# Interface swaps in a minibinder against an RloB-like protein

Target, RloB-like protein: MANRGKSERSRREQRREEKPVILIICEGETEELYFADVKRRLRANWIEVRNPHRCDPKGLVSAARRERRALTKKGLRVEPWVVFDAESSEVQDSRGYEEAIAHALKENIGVANSSPCFEYWVLLHYAPGIMVGEPKDAERELKKPGRIPGFKKPDLPHDALWTAYLSGEPSQAARSRREAIVSNGEKPRLGRPVTYVDALVDKLASIGGMR

Starting minibinder: SDDEVADAILDYLDDLVYAGSNVITEENEEALREIIEEYGYDSDEVLELIKENFNEATEEELEEMLEDILEEQR

Here is the predicted structure of the unmutated complex.
């Protein structure tokens, strides 16, 4: 039907009422494949997963801003998220990790940061109380018997992870760690270890009717 | 069009943010003026809006302001 009588405000309100596109911009292939699997399980055409390749954390935030503008012009309501790692303690500052978090939050971009790395989120599916400080420590812990002995990026046991995720235990572990950091008077976004990937996956599962 | 010049402005500003800049220098102002005037718009009012809001506004807020001011010039 014709859009006669619709104002610019009416078109904005209509876009807000529609189901949002959740735009997930990943730093690495492991994260990209993980969220692609989540999208498949939720049958979610409202999830868009991107990997711009060769981007540092600030570059991911820039990509999120540009993609949001492009999709919004197509009439979509977009909720962008960036997924990136702190990496080793030696390179965290030079990566612009803290600055990227601050910029994304200022721009209303969701941040699923992980310190030291995304594999800490994976490790929480097997060892909820684990403490690791460096990427190699997280990978070593994942390779232990009863976890993922053959672990090699970017491959993940997606079925096992999803089953564990649905228990709620990995998300609770992530939240409990952040609460401990706050209780210690520290900023959880900059904790080590810490992850906010649970916040993103929980959001997706909630929209998708699984939680 | 209003959308094209707003995008060009925002892309330029994004490069400044990426580089860690928190001020619009005289060099930045001249570059922005050239962008705006290349599309046929009057740069003075647009530049003042950019300078006033660069550090405080979100990109979405600034984009809306830019589109409004550019539309008024048509």
């Amino acid at each position: 039907m014709a859009n006669r009588g619709k104002s610019e405000r009416s078109r904005r309100e209509q876009r807000r009422e529609e189901k949002p596109v959740i735009l997930i911009i990943c730093e690495g292939e492991t994260e990209e494949l993980y969220f692609a699997d989540v999208k498949r399980r939720l049958r979610a055409n409202w999830i868009e997963v991107r990997n711009p390749h060769r981007c540092d954390p600030k570059g991911l935030v820039s990509a999120a801003r540009r993609e949001r503008r492009a999709l919004t012009k197509k009439g979509l309501r977009v909720e962008p998220w960036v997924v990136f790692d702190a990496e080793s303690s030696e390179v965290q500052d030079s990566r612009g990790y803290e600055e990227a978090i601050a910029h994304a939050l200022k721009e209303n971009i969701g941040v699923a940061n992980s310190s030291p790395c995304f594999e800490y989120w994976v490790l929480l599916h097997y060892a909820p109380g684990i403490m690791v400080g460096e990427p190699k420590d997280a990978e070593r812990e994942l390779k232990k018997p009863g976890r993922i002995p053959g672990f090699k990026k970017p491959d993940l046991p997606h079925d096992a992870l999803w089953t564990a995720y649905l228990s709620g235990e990995p998300s609770q572990a992530a939240r409990s760690r952040r609460e401990a950091i706050v209780s210690n008077g520290e900023k959880p976004r900059l904790g080590r270890p810490v992850t906010y990937v649970d916040a993103l996956v929980d959001k997706l599962a909630s929209i998708g009717g699984m939680r | 069009s209003d959308d094209e010049v707003a995008d060009a402005i925002l892309d330029y500003l994004d490069d400044l943010v990426y580089a860690g800049s928190n001020v619009i220098t005289e060099e930045n102002e001249e570059a922005l003026r050239e962008i705006i005037e290349e599309y046929g718009y009057d740069s003075d009012e647009v530049l003042e809006l950019i300078k006033e809001n660069f550090n405080e506004a979100t990109e979405e807020e600034l984009e809306e302001m830019l589109e409004d001011i550019l539309e008024e010039q048509r």

Every structure and every effect on binding described here was predicted by computation, not measured.

## Trial 1: D3E

The swap D3E, in the binder's first helix, left computed binding about level. Aspartate only grazed the target's K73, and the longer glutamate did no more. The starting design remained the incumbent.

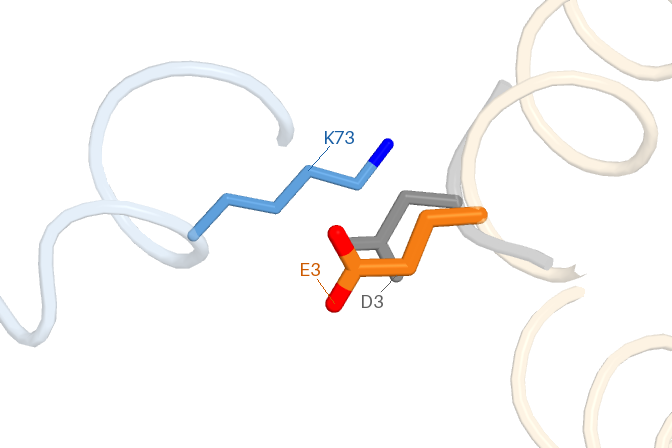
D3E beside target K73, with the old side chain gray, the new one orange and the target blue. The close-ups each come from a single predicted structure, whose polar contacts are dashed; a bond that most other predictions lack is treated as absent in the text.

## Trial 2: Y18F

Y18F, further along helix 1, was predicted to diminish binding. The tyrosine had rested against target D56, K58 and G59, with a hydrogen bond to D56 and a backbone hydrogen bond to K58. Phenylalanine keeps the ring, so the missing hydroxyl was the likely cause, though the variant could not be placed reliably. Y18 stayed.

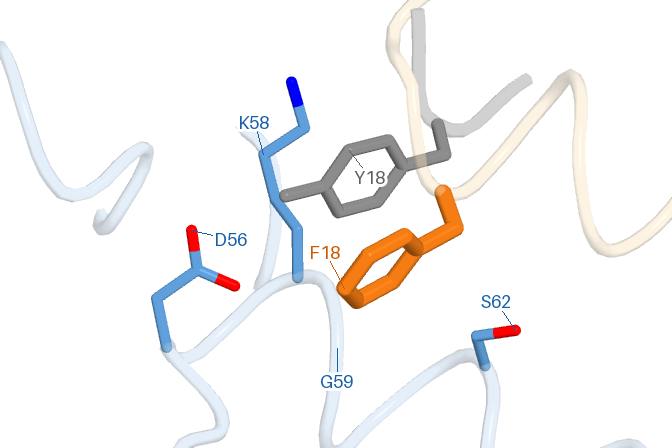
Y18F with target D56, K58, G59 and S62.

## Trial 3: D3G and E60A

With D3G in helix 1 and E60A in helix 4, computed binding went down, and the pair was dropped. Binder E60 had lain against target R68 in a salt bridge, which alanine cannot form, while glycine may have loosened the start of helix 1. The new binding geometry was uncertain, and neither swap could be blamed alone.

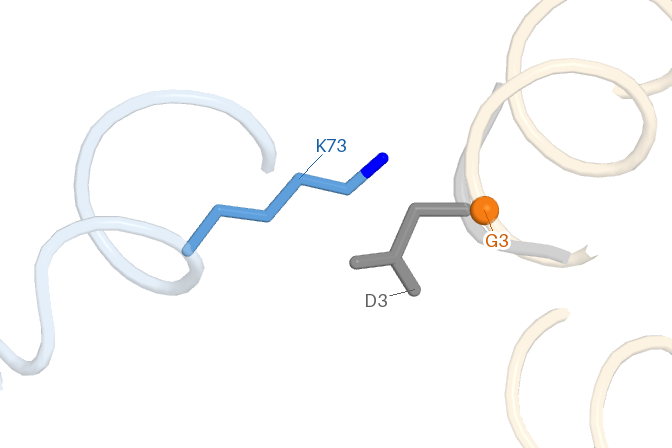
D3G near target K73.

## Trial 4: E60Y

The E60Y variant was predicted to bind worse and was set aside. An aromatic ring can stack on arginine, but no dependable arrangement emerged to replace the glutamate's pairing with target R68. Either the lost charge or the added bulk could have been responsible.

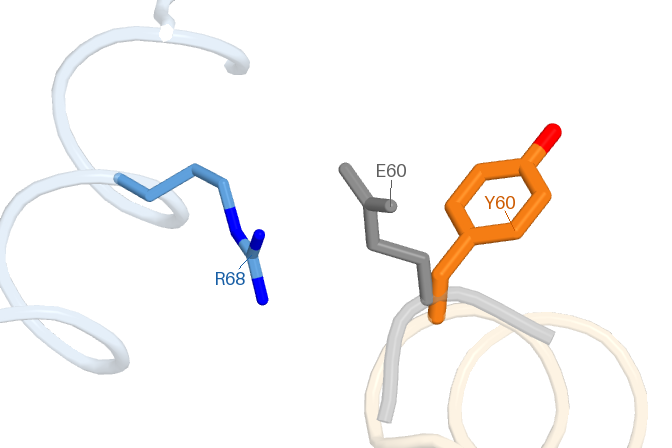
E60Y next to target R68.

## Trial 5: D3H and D11L

Combining D3H and D11L in helix 1 sent computed binding sharply down, so the incumbent stood. Binder D11 had formed salt bridges with target R66 and R69, whereas D3 hardly reached the target. A hydrophobic leucine facing those arginines seemed the likelier culprit, but the swaps came together and gave no trustworthy complex.

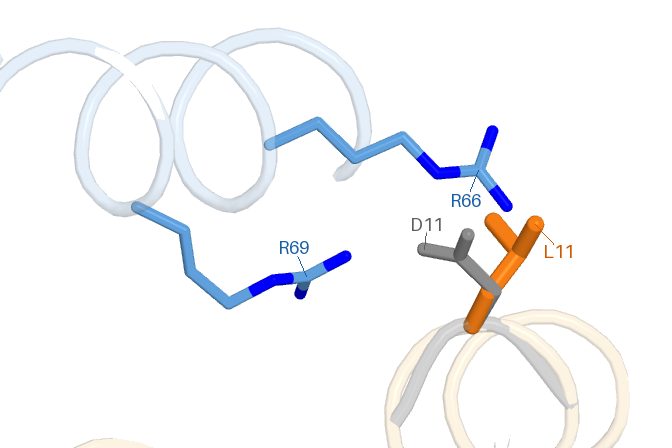
D11L laid onto the earlier design's pose, with target R66 and R69.

## Trial 6: E60Q and E63D

E60Q and E63D, both in helix 4, were together predicted to boost binding, and this design became the incumbent. Binder Q60 still lay against target R68, though without the salt bridge, and the shorter D63 only skimmed target R69, where E63 had made close contact.

These thinner contacts did not explain the gain, and neither swap could take sole credit. Still, a charge at position 60 appeared dispensable here, so the earlier tyrosine may have been more a problem of shape.

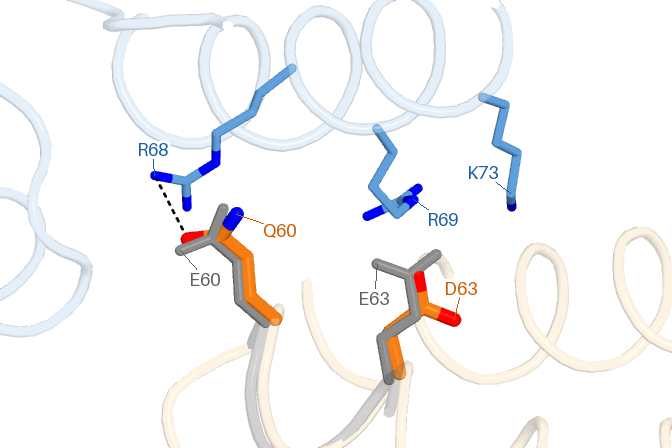
E60Q and E63D with target R68, R69 and K73.

## Trial 7: D3N and E59V

A variant carrying D3N in helix 1 and E59V in helix 4 was predicted to bind far worse and was discarded. Binder E59 had nestled against target R65 and R69, forming salt bridges with them and a backbone hydrogen bond to target E107. Valine has neither the reach nor the charge to pair with those arginines. That probably drove the loss, although the complex was poorly defined and D3N may have contributed.

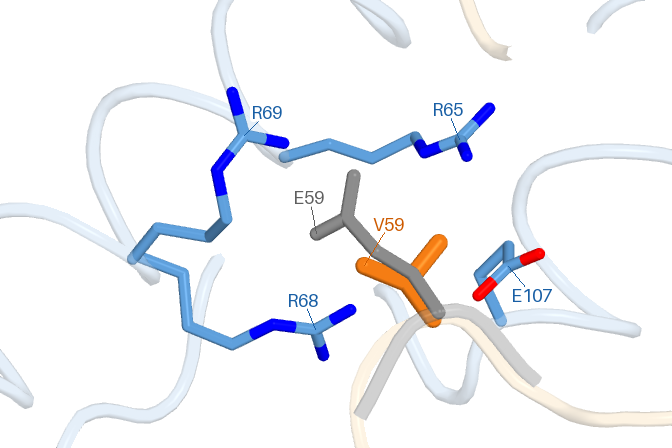
E59V superposed on the earlier design's pose, with target R65, R68, R69 and E107.

## Trial 8: D3E

On the incumbent carrying Q60 and D63, D3E made no appreciable difference to computed binding. Either acid merely brushed target K73, as before, and D3 was retained.

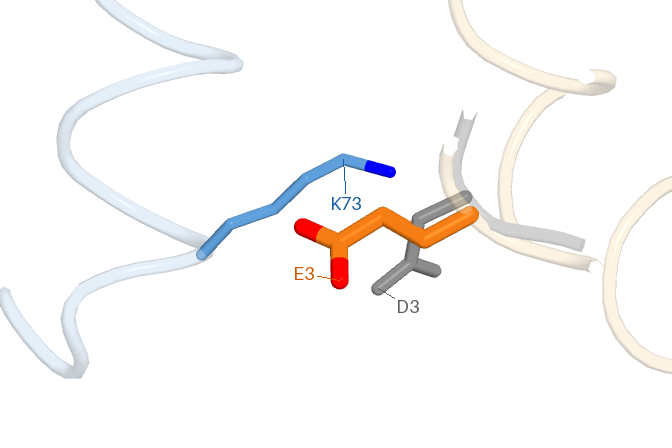
D3E alongside target K73.

## Trial 9: D14N

Computed binding went up with D14N, in helix 1. The aspartate had formed salt bridges with target R65 and R66. Asparagine instead settled against target S62 and R65 and hydrogen-bonded to the S62 backbone, while the binder's neighbouring D15 lost its salt bridge to R66.

An amide can donate a hydrogen bond to a backbone carbonyl, which a carboxylate cannot, and this closer fit plausibly outweighed the lost charge pairs. N14 joined the incumbent.

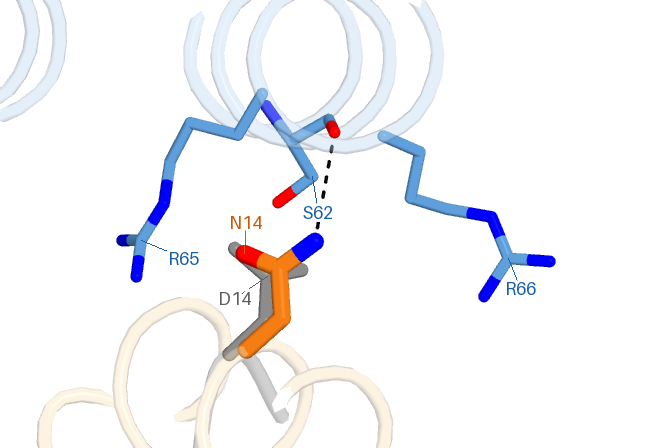
D14N with target S62, R65 and R66.

## Trial 10: D3E

With N14 in place, D3E left predicted binding essentially unchanged. This time the glutamate lay against target K73 and formed a salt bridge, where aspartate had made only glancing contact. An exposed ion pair at the rim may earn little against competition from water. The incumbent kept D3.

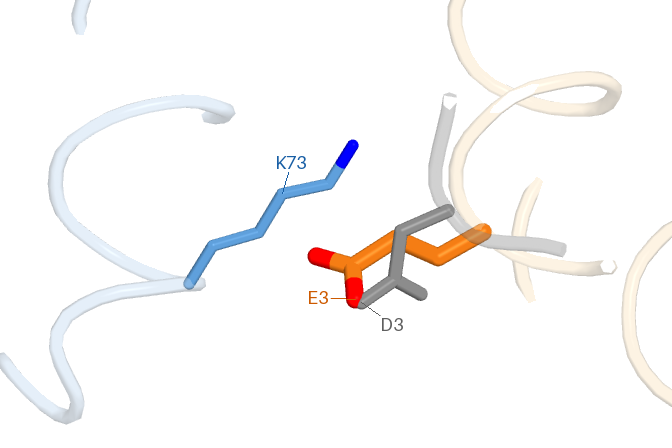
D3E and target K73.

## Trial 11: E59Q

E59Q was predicted to diminish binding greatly and was not kept. Glutamine is close to glutamate in size but cannot form the salt bridges to target R65 and R69, and the variant found no convincing placement. Taken with the E59V trial, this suggested that position 59 needed its charge, although the same substitution had been accommodated next door at 60.

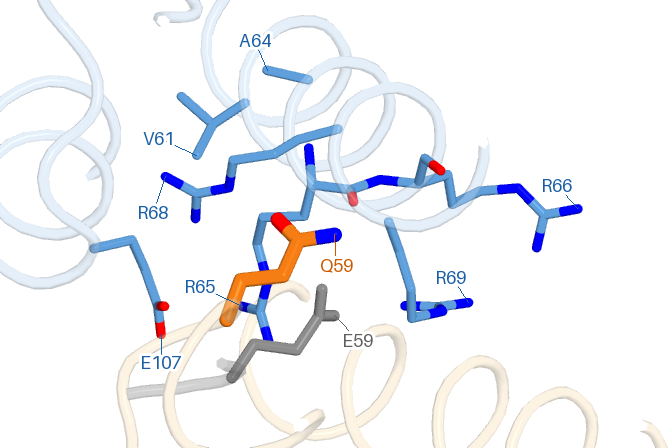
E59Q laid onto the earlier design's pose, among target residues including R65, R69 and E107.

## Trial 12: D11Y

Computed binding dropped steeply with D11Y, and the incumbent stood. The swap put a bulky, neutral ring where aspartate had bridged target R66 and R69, leaving the binder's position unresolved. Tyrosine and the earlier leucine both removed the carboxylate, which pointed to a need for negative charge at this site.

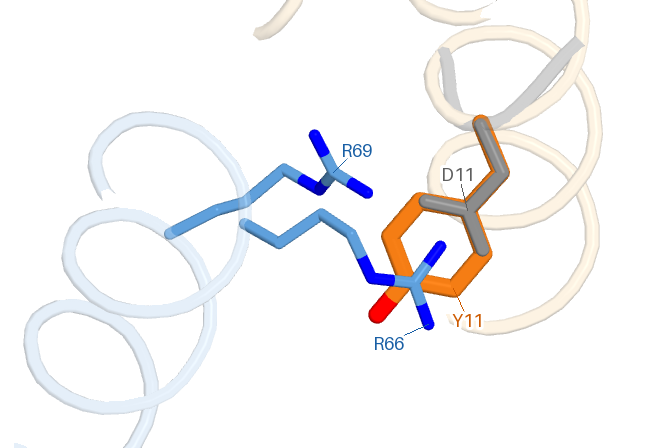
D11Y overlaid on the earlier design's pose, with target R66 and R69.

## Trial 13: V17W

The V17W variant, altered in helix 1, was predicted to bind better and became the incumbent. Valine had touched only H103 on the target. Tryptophan kept that contact, spread onto target K58 and V61, and added a backbone hydrogen bond to K58. The broad indole probably covered nonpolar surface that valine was too small to reach.

Contacts appeared elsewhere along the helix too, and may have shared in the gain. Binder D3 made a backbone hydrogen bond to target K73, binder N14 hydrogen-bonded to target R65, and binder D15 recovered its salt bridge with target R66.

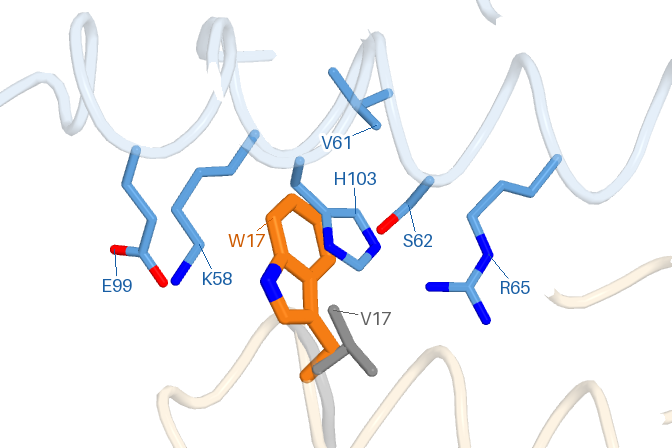
V17W with target K58, V61, S62, R65, E99 and H103.

## Trial 14: D7I and E67A

Pairing D7I in helix 1 with E67A in helix 4 took computed binding far down, and neither was carried forward. Binder D7 had formed salt bridges with target R69 and K73, while binder E67 had no persistent partner on the target. Suspicion therefore fell on D7I, but this double swap, with no reliable structure, could not settle the matter.

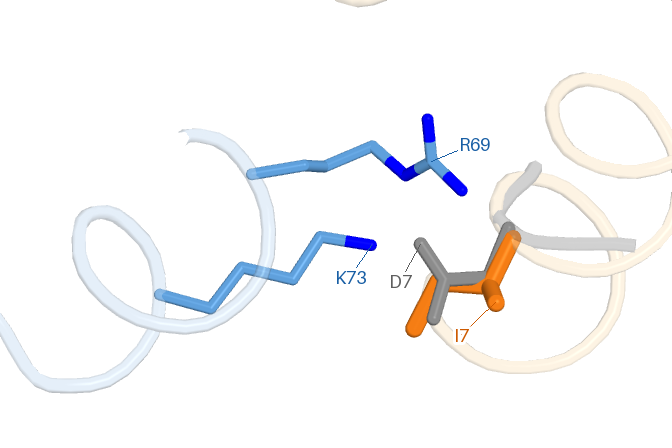
D7I placed on the earlier design's pose, with target R69 and K73.

## Trial 15: D15Q

D15Q, in helix 1, was predicted to diminish binding severely, so D15 stayed. Neutral glutamine could not keep the salt bridge to target R66, and the variant's placement was doubtful. The D14N design had improved while losing that same bridge, so the bridge may have mattered more once W17 was present, or the charge may have helped even without direct pairing.

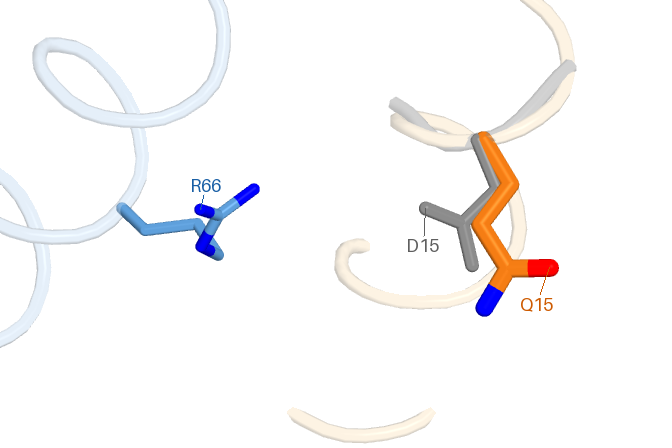
D15Q beside target R66.

## Trial 16: Y18A

The Y18A variant was predicted to bind much worse and was rejected. Alanine removed both the hydroxyl and the ring that had covered target D56, K58 and G59, and no well-defined complex remained. The loss exceeded that of Y18F, suggesting that ring and hydroxyl each contributed, although the swaps were made on different incumbents.

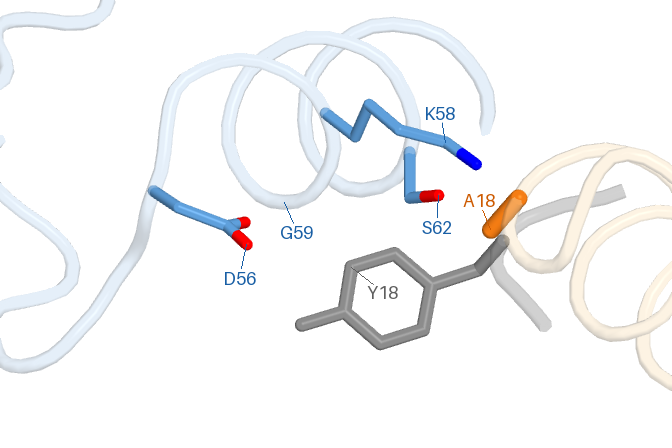
Y18A laid onto the earlier design's pose, with target D56, K58, G59 and S62.

## Trial 17: D7I

With D7I alone, computed binding fell heavily, and the incumbent was unchanged. Isoleucine offered no charge to target R69 and K73, and the binder could not be positioned with confidence. The swap was thus enough to cause a large predicted loss without E67A, most likely by removing the aspartate's salt bridges.

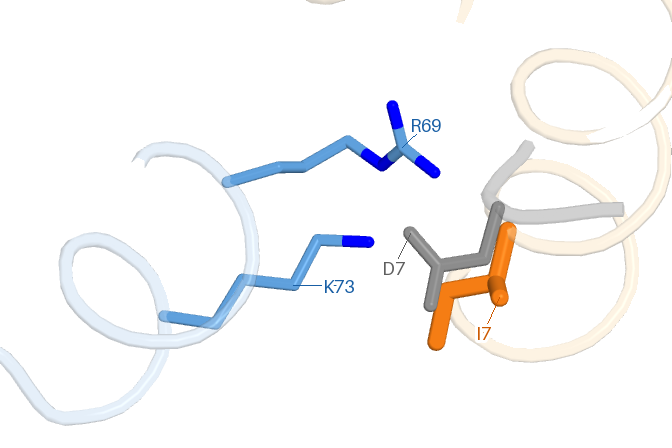
D7I superposed on the earlier design's pose, beside target R69 and K73.

## The design with D14N, V17W, E60Q and E63D

The best design was the incumbent from trial 13, which carried these four swaps. It was predicted to bind far better than the starting design, and its interface was modelled with confidence.

Final minibinder: SDDEVADAILDYLNDLWYAGSNVITEENEEALREIIEEYGYDSDEVLELIKENFNEATEQELDEMLEDILEEQR

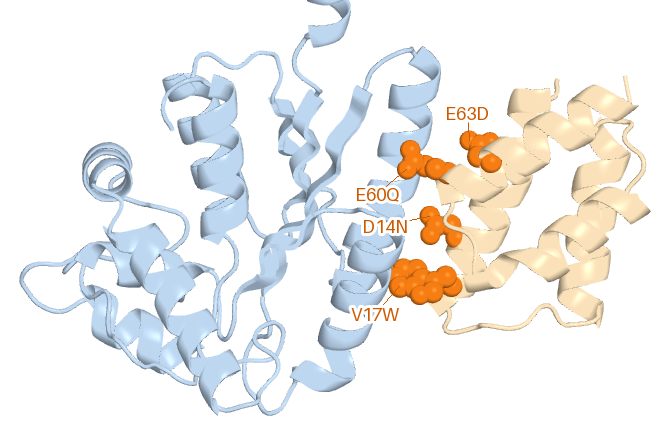
The whole final complex, with the target pale blue, the binder pale orange and the side chains that differ from the start as orange spheres.

The predictions favored a binder that met the target's basic stretch of R65, R66, R69 and K73 with well-placed acids: D7, D11 and D15 on helix 1 and E59 on helix 4. Beside these they favored aromatic residues, with binder W17 covering target K58, V61 and H103, and binder Y18 offering a ring and a hydroxyl at target D56.

Not every position facing an arginine needed an acid. Binder position 14 did better as an asparagine bonded to target S62, and Q60 with D63 was favored as a pair, while lengthening the acid at position 3 gained nothing. The changes to avoid, on these predictions, were removing the charge at binder positions 7, 11, 15 or 59, trimming Y18, and putting a bulky ring at 60.